Mutating a nanobody against a Cryptococcus inhibitor I9 domain

Our starting design is a nanobody set against the strands and loops of an inhibitor I9 domain-containing protein from Cryptococcus. All structures and outcomes here come from computation, not experiment.

Target: MQINTRPLYALILLVTVSFLAYAYYHFPSTQLVVLDTMPEQNIIVQFKKTSSSDERQKAISELTSKGAKIVSDDHVDSKLMPFITVSYPKSDFSALENQFGGGSHNAINHLEADQEVRIQ

Starting binder: DVQLVESGGGLVQPGGSLRLSCAASESIFGVALLAWYRQGPGEQRELVAVILSSLTTDYADSVKGRFTISRDNAKNMVYLLMSNLRPEDTAVYYCNRGGLKPWGQGTQVTVSS

This is the structural model for those sequences.
């Protein structure tokens, strides 16, 4: 007597999906085990002190339309030095820097990669 | 994550000097922006000084000419040299990379006559 394997595959898929959903909601650290073939890095986006808040917000919208993710905007209007931190794919940084980082943008002064280097 | 531990605070008279130290648990070589913040009683944490990986610095107007930030990438240290201290400089001082969590416990500076 042979067992029909279609119901077994469906059960395995259902259990697997349920386990992944459960782990996703109950173990936040498992959300960090996403295999990503495009590693990201933090980028400091320094604004010109002479730029207005409206100009900075427009620049931020331009960055996010290119796929940058805001990590922190707590200092966007800092009198000392206006900046934000965004996350962006490492492989695409040169293109982003060429578009925004040369000083010709009305609000952005420069971009700098914010790298962590492990030491032993 | 880089952990930053502040030290060197204390009680000092007006006009005095202190040097704050910030020890990093990992290399700061590639860290684009390091900064000192302070939080006075009942106040929000404010940015005091920044130093970039290029060693370019900038300061809040209230401390310009009196405070000096520096970084030693080889020792994984950030420093804040405070001179001509005033009572309004009394605060908990924090070392941080651009406002990102986590924050350290800070080091208390009290300027009192």

Numbering is sequential along each chain, not an antibody scheme. In the binder's CDR1, Gly30 and Ala32 make backbone hydrogen bonds to target Gln115 and Asp114, while Ala32 and Leu33 rest on target Ile44. CDR2 covers target Leu80 and Met81, and framework Tyr37 hydrogen-bonds to target His75. Salt bridges join binder Asp58 to target Lys49, and binder Arg97, in CDR3, to target Asp114.

Each candidate mutates the template, meaning the best binder so far, and is compared with it.

What would you expect from Ala32Val with Arg97Trp? Prediction: much weaker binding.

No reliable pose emerges, so we cannot inspect new contacts. Both original residues engage target Asp114, and tryptophan cannot replace arginine's charge, but either mutation could be responsible.

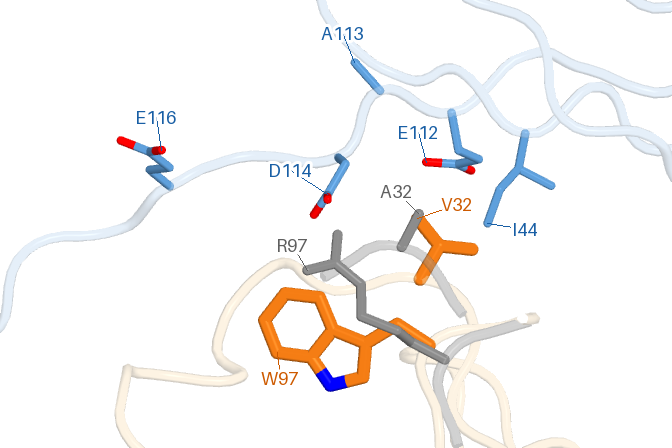
Ala32Val and Arg97Trp near target Ile44, Glu112 and Asp114, with old side chains gray, new ones orange and target residues blue. Dashes in these pictures mark polar contacts in a single prediction; the text counts only contacts that most of the models share.

Should Asp58Ala with Tyr59Phe leave binding intact, or change it? Prediction: change it, for the better.

In CDR2, Ala58 gives up the salt bridge to target Lys49 but stays against target Leu80, which position 59 only grazes before and after. Perhaps a less polar surface suits that leucine. Both mutations enter the template.

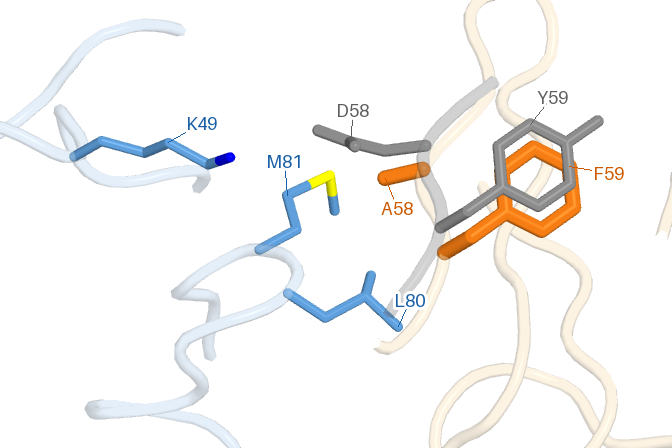
Asp58Ala and Tyr59Phe beside target Lys49, Leu80 and Met81.

Should we expect a boost from Gly30Thr with Ala32Phe? Prediction: no, a steep decline.

Thr30 loses the backbone bond to target Gln115. Phe32 still meets target Glu112 and Asp114, but loses Ile44 and the backbone bond to Asp114. Larger side chains may keep CDR1 from lying close enough.

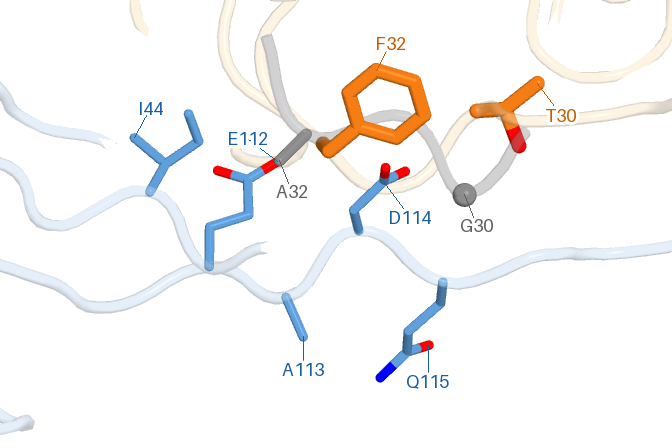
Gly30Thr and Ala32Phe near target Ile44, Glu112, Asp114 and Gln115.

What is the likely outcome of Ala32His, Leu52Thr and Phe59Met? Prediction: greatly diminished binding.

Of alanine's target partners, His32 keeps only Glu112. In CDR2, the shorter Thr52 merely brushes target Met81, where leucine packed, and Met59 remains peripheral. A new backbone bond from binder Gly98 to target Thr85 apparently cannot compensate.

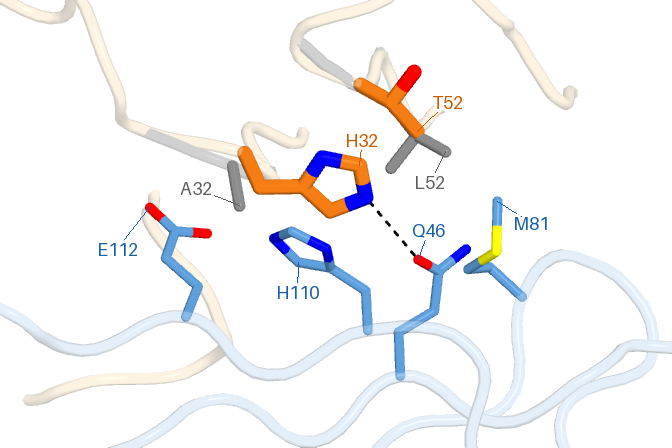
Ala32His and Leu52Thr near target Met81 and Glu112, with the old binder laid onto the new pose.

Should we worry that Leu52Glu with Arg97Gly might wreck binding? Prediction: yes, it worsens sharply.

Glu52 trades packing on target Met81 for a negative charge near target Glu112, while Gly97 abandons the salt bridge to target Asp114. Both seem ill suited to an acidic surface. Binder Tyr37 also loses its hydrogen bond to target His75.

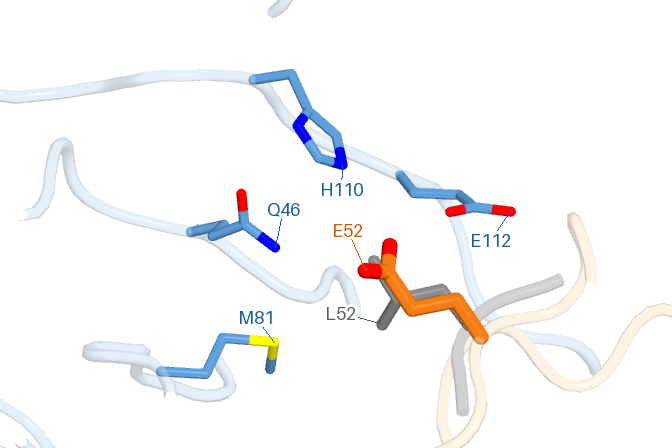
Leu52Glu near target Met81 and Glu112.

Is it true that Ala32Ser, Leu33Ile and Phe59Trp would leave binding unaffected? Prediction: no, it drops a long way.

Ser32 keeps alanine's contacts and adds a hydrogen bond to target Glu112. Ile33 keeps target Ile44 and Phe83 and adds Met81, while Trp59 stays marginal. These contacts do not explain the loss.

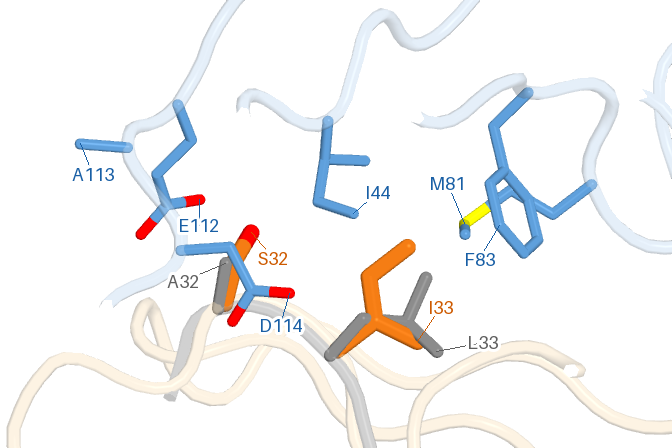
Ala32Ser and Leu33Ile near target Ile44, Met81, Phe83 and Glu112.

What would you expect from Gly30Asn, Val31Arg and Gly98Phe? Prediction: far weaker binding.

In CDR3, Phe98 packs against target Ile44, Met81 and Phe83, where glycine made little contact. But the pose shifts, Arg31 only skims target Gln115, and binder positions 30 and 32 lose their backbone bonds. The ring may be displacing CDR1.

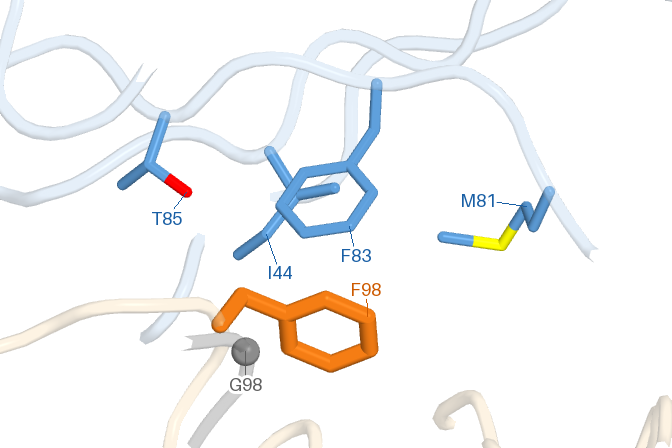
Gly98Phe among target Ile44, Met81, Phe83 and Thr85.

Would Val31Asn, Ala58Val and Gly98Met preserve binding, or alter it? Prediction: alter it, much for the worse.

Asn31 makes little contact, and Val58 stays on target Leu80. Met98 reaches target Asn42, Ile44 and Asp114, while binder Ala32 loses its hold on Asp114, suggesting competition for the same space.

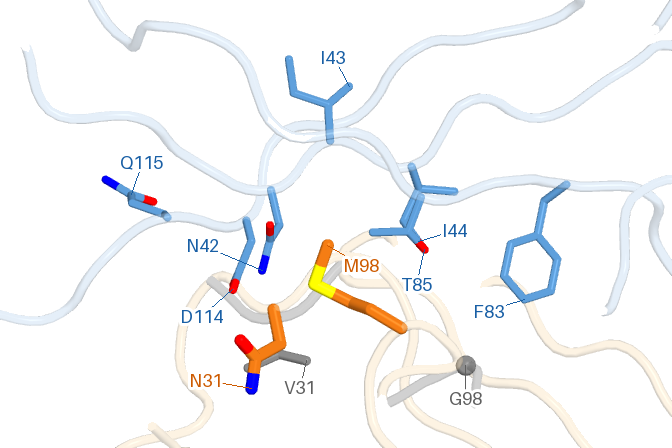
Val31Asn and Gly98Met near target Asn42, Ile44 and Asp114.

Will Gly30Pro with Gly99Tyr boost binding? Prediction: no, expect a decline.

Replacing a CDR3 glycine that hardly touches anything, Tyr99 hydrogen-bonds to target Asn42 and Asp114 and packs widely. Yet Pro30, which has no backbone amide hydrogen, loses the bond to target Gln115. That loss may outweigh the gains.

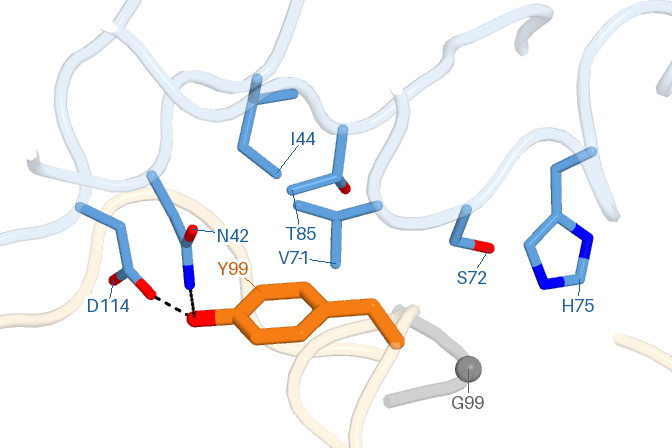
Gly99Tyr among target Asn42, Ile44, Val71, Thr85 and Asp114.

What outcome do you expect from Ala58Ile, Phe59Val and Gly98Ile? Prediction: severely diminished binding.

Ile58 adds target Met81, Ile98 settles on target Phe83, and Val59 remains at the edge. Meanwhile binder Ala32 leaves target Ile44, and binder Leu47 leaves target His75. Added bulk seems to disturb existing packing.

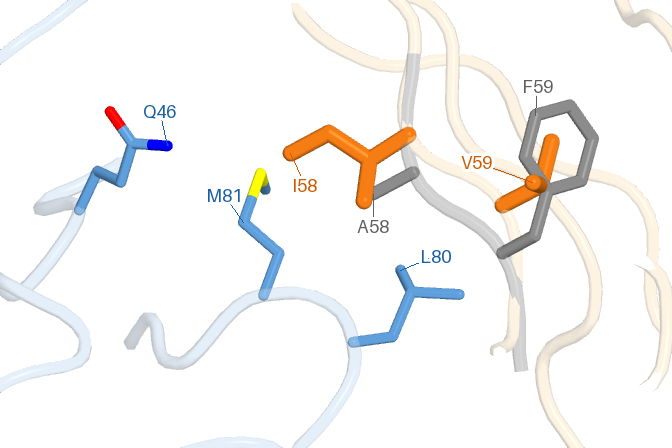
Ala58Ile and Phe59Val beside target Leu80 and Met81.

Is there reason to fear Ala58Leu with Phe59Trp? Prediction: yes, binding worsens.

Leu58 extends from target Leu80 to Met81, but binder Val50 loses that methionine, so one contact may simply replace another. Despite its size, Trp59 still only grazes target Leu80.

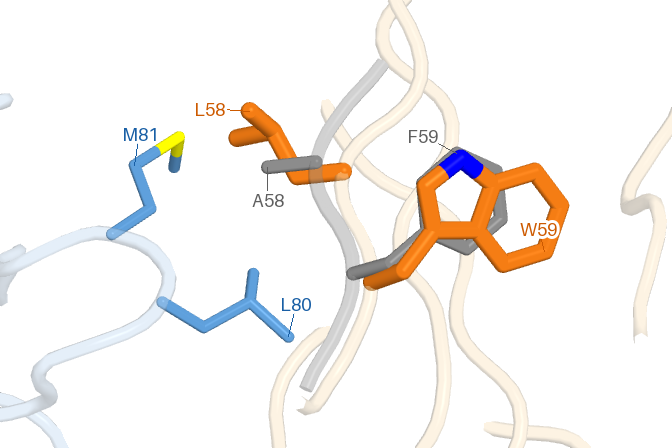
Ala58Leu and Phe59Trp beside target Leu80 and Met81.

Would binding really be unaffected by Leu52Phe with Arg97Thr? Prediction: no, it falls steeply.

Phe52 keeps target Met81 and adds Glu112, but the short, neutral Thr97 cannot form the salt bridge to target Asp114. That is a plausible cause, although binder Ala32 also slips off target Ile44.

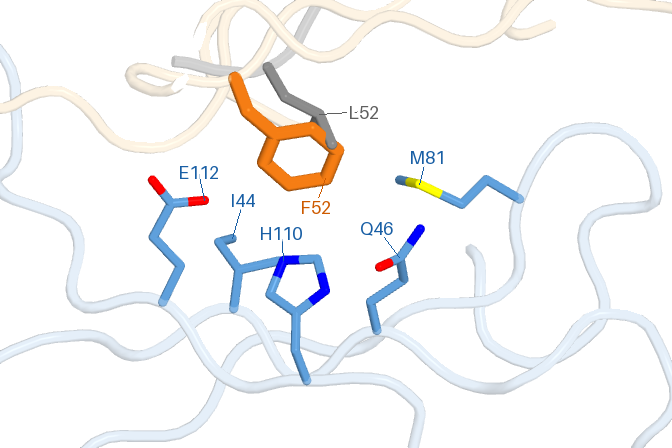
Leu52Phe near target Ile44, Met81 and Glu112.

What would you expect from Gly98Leu with Leu100Thr? Prediction: much weaker binding.

Leu98 presses on target Ile44 and Asp114, and binder Ala32 loses Ile44, again suggesting crowding. Further along CDR3, Thr100 gives up leucine's light touch on target Asn42, Val71 and Ser72.

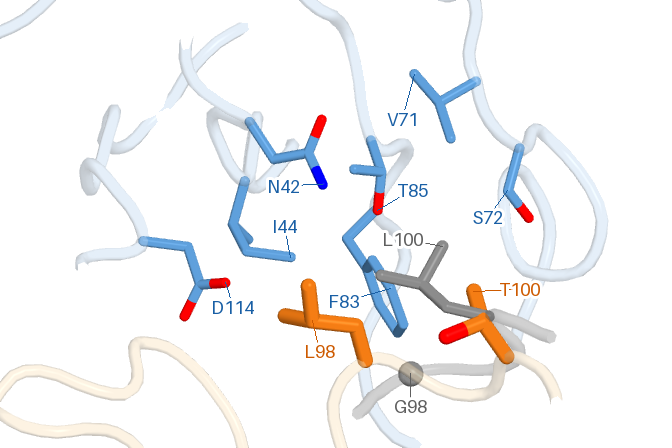
Gly98Leu and Leu100Thr near target Ile44, Val71 and Asp114.

Should Phe59Met with Leu100Trp leave binding intact, or change it? Prediction: change it, greatly for the worse.

Met59 stays peripheral, Trp100 now packs against target Asn42, and binder Val2 gains target Val117. The contacts offer no clear reason for the decline.

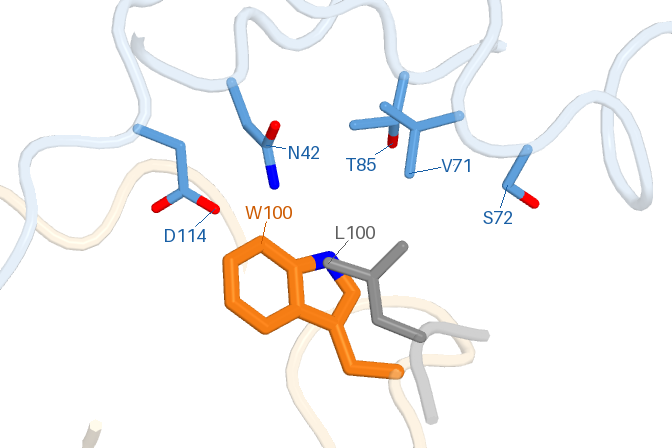
Leu100Trp near target Asn42, Val71 and Ser72.

Should Val50Leu, Gly99Ala and Leu100Ile boost binding? Prediction: no, expect a decline.

In CDR2, Leu50 keeps valine's target partners, Leu80 and Met81. Ala99 makes only glancing contact, and Ile100 gains target Thr85. Binder Ala32 loses target Ile44, which may matter, though we cannot tell which mutation causes that.

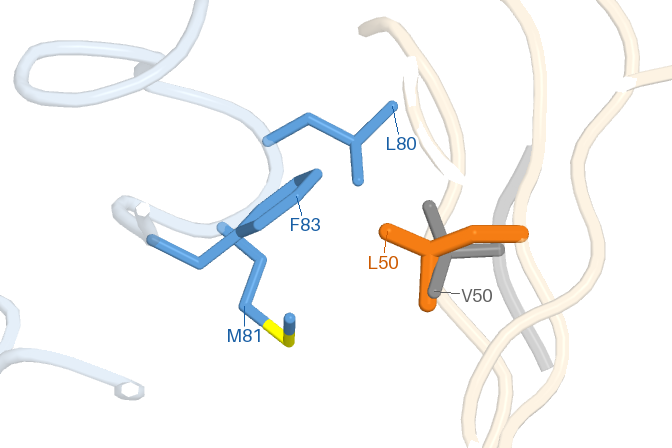
Val50Leu beside target Leu80, Met81 and Phe83.

What is the likely outcome of Phe29Ile with Val31Ile? Prediction: improved binding.

Position 29 has no lasting target contact either way, and Ile31 brushes target Asp114 and Gln115 just as valine does. The contacts leave the gain unexplained, though CDR1's own shape might benefit. Both mutations join the template.

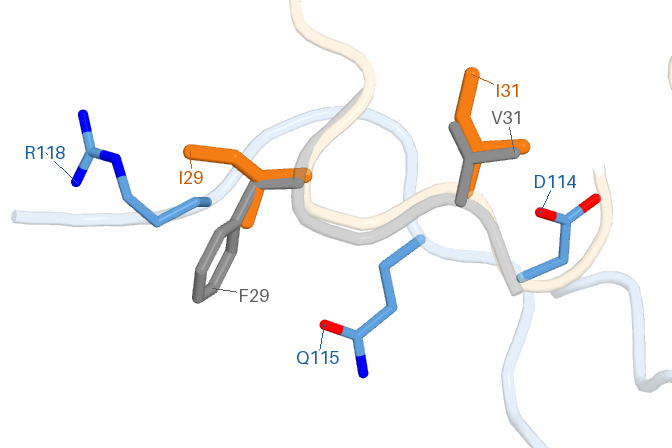
Phe29Ile and Val31Ile near target Asp114, Gln115 and Arg118.

Should we worry about Ser27Gly, Leu52Gln and Gly98Thr? Prediction: yes, binding worsens.

In CDR1, Gly27 loses a faint contact with target Glu116. Thr98 gains target Phe83, but the polar Gln52 only skims target Met81, which probably prefers leucine's hydrophobic surface.

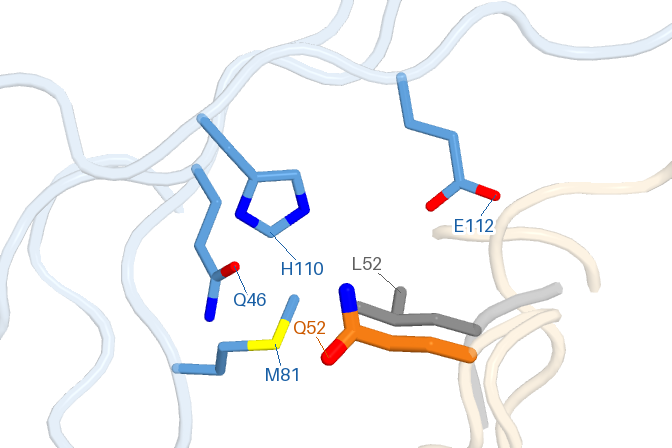
Leu52Gln near target Gln46, Met81, His110 and Glu112.

Is it true that Ser53Asn, Ser54Pro and Gly98Ala would leave binding unaffected? Prediction: no, it rises.

In CDR2, Asn53 packs against target Glu112 in place of serine's hydrogen bond, and Pro54 brushes target His110. Binder Leu52 now also reaches target Ile44, Gln46 and Glu112, perhaps because proline reshapes the loop. Ala98 lightly touches target Ile44, Phe83 and Thr85 without dislodging binder Ala32. All three mutations are kept.

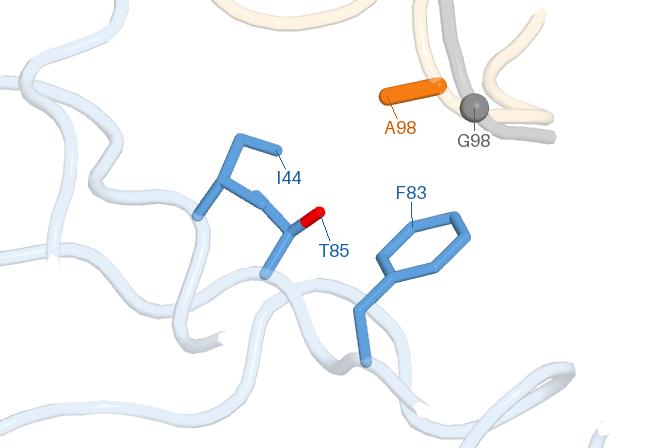
Gly98Ala near target Ile44, Phe83 and Thr85.

This candidate is the best overall, carrying Phe29Ile, Val31Ile, Ser53Asn, Ser54Pro, Asp58Ala, Tyr59Phe and Gly98Ala. It is predicted to bind far better than the starting design, with a confidently modelled interface.

Final binder: DVQLVESGGGLVQPGGSLRLSCAASESIIGIALLAWYRQGPGEQRELVAVILNPLTTAFADSVKGRFTISRDNAKNMVYLLMSNLRPEDTAVYYCNRAGLKPWGQGTQVTVSS

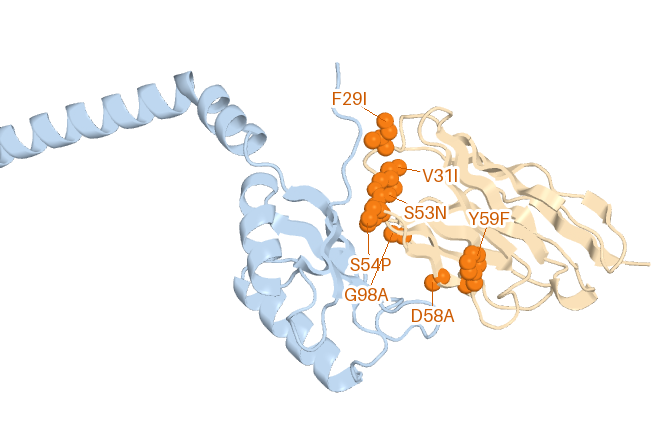
The final complex, with the target pale blue, the binder pale orange and side chains that differ from the start as orange spheres.

So what does this target want? Since mutations always come in groups, each preference is an inference. The predictions favor a close-lying CDR1, with Gly30 and Ala32 making backbone bonds to target Gln115 and Asp114, and a positive Arg97 paired with that same aspartate. They favor moderate hydrophobic side chains on the target's nonpolar patch: binder Leu33 on Ile44 and Phe83, binder Leu47 and Val50 around Leu80, and binder Leu52 on Met81 and Ile44. Binder Tyr37 keeps its hydrogen bond to target His75.

The predictions also favor alanine at binder position 58, with phenylalanine beside it, and nothing larger than alanine at 98. They argue against replacing binder Gly30, Ala32 or Arg97, against polar or acidic side chains at 52, and against bulk that gains new contacts at the expense of CDR1's hold.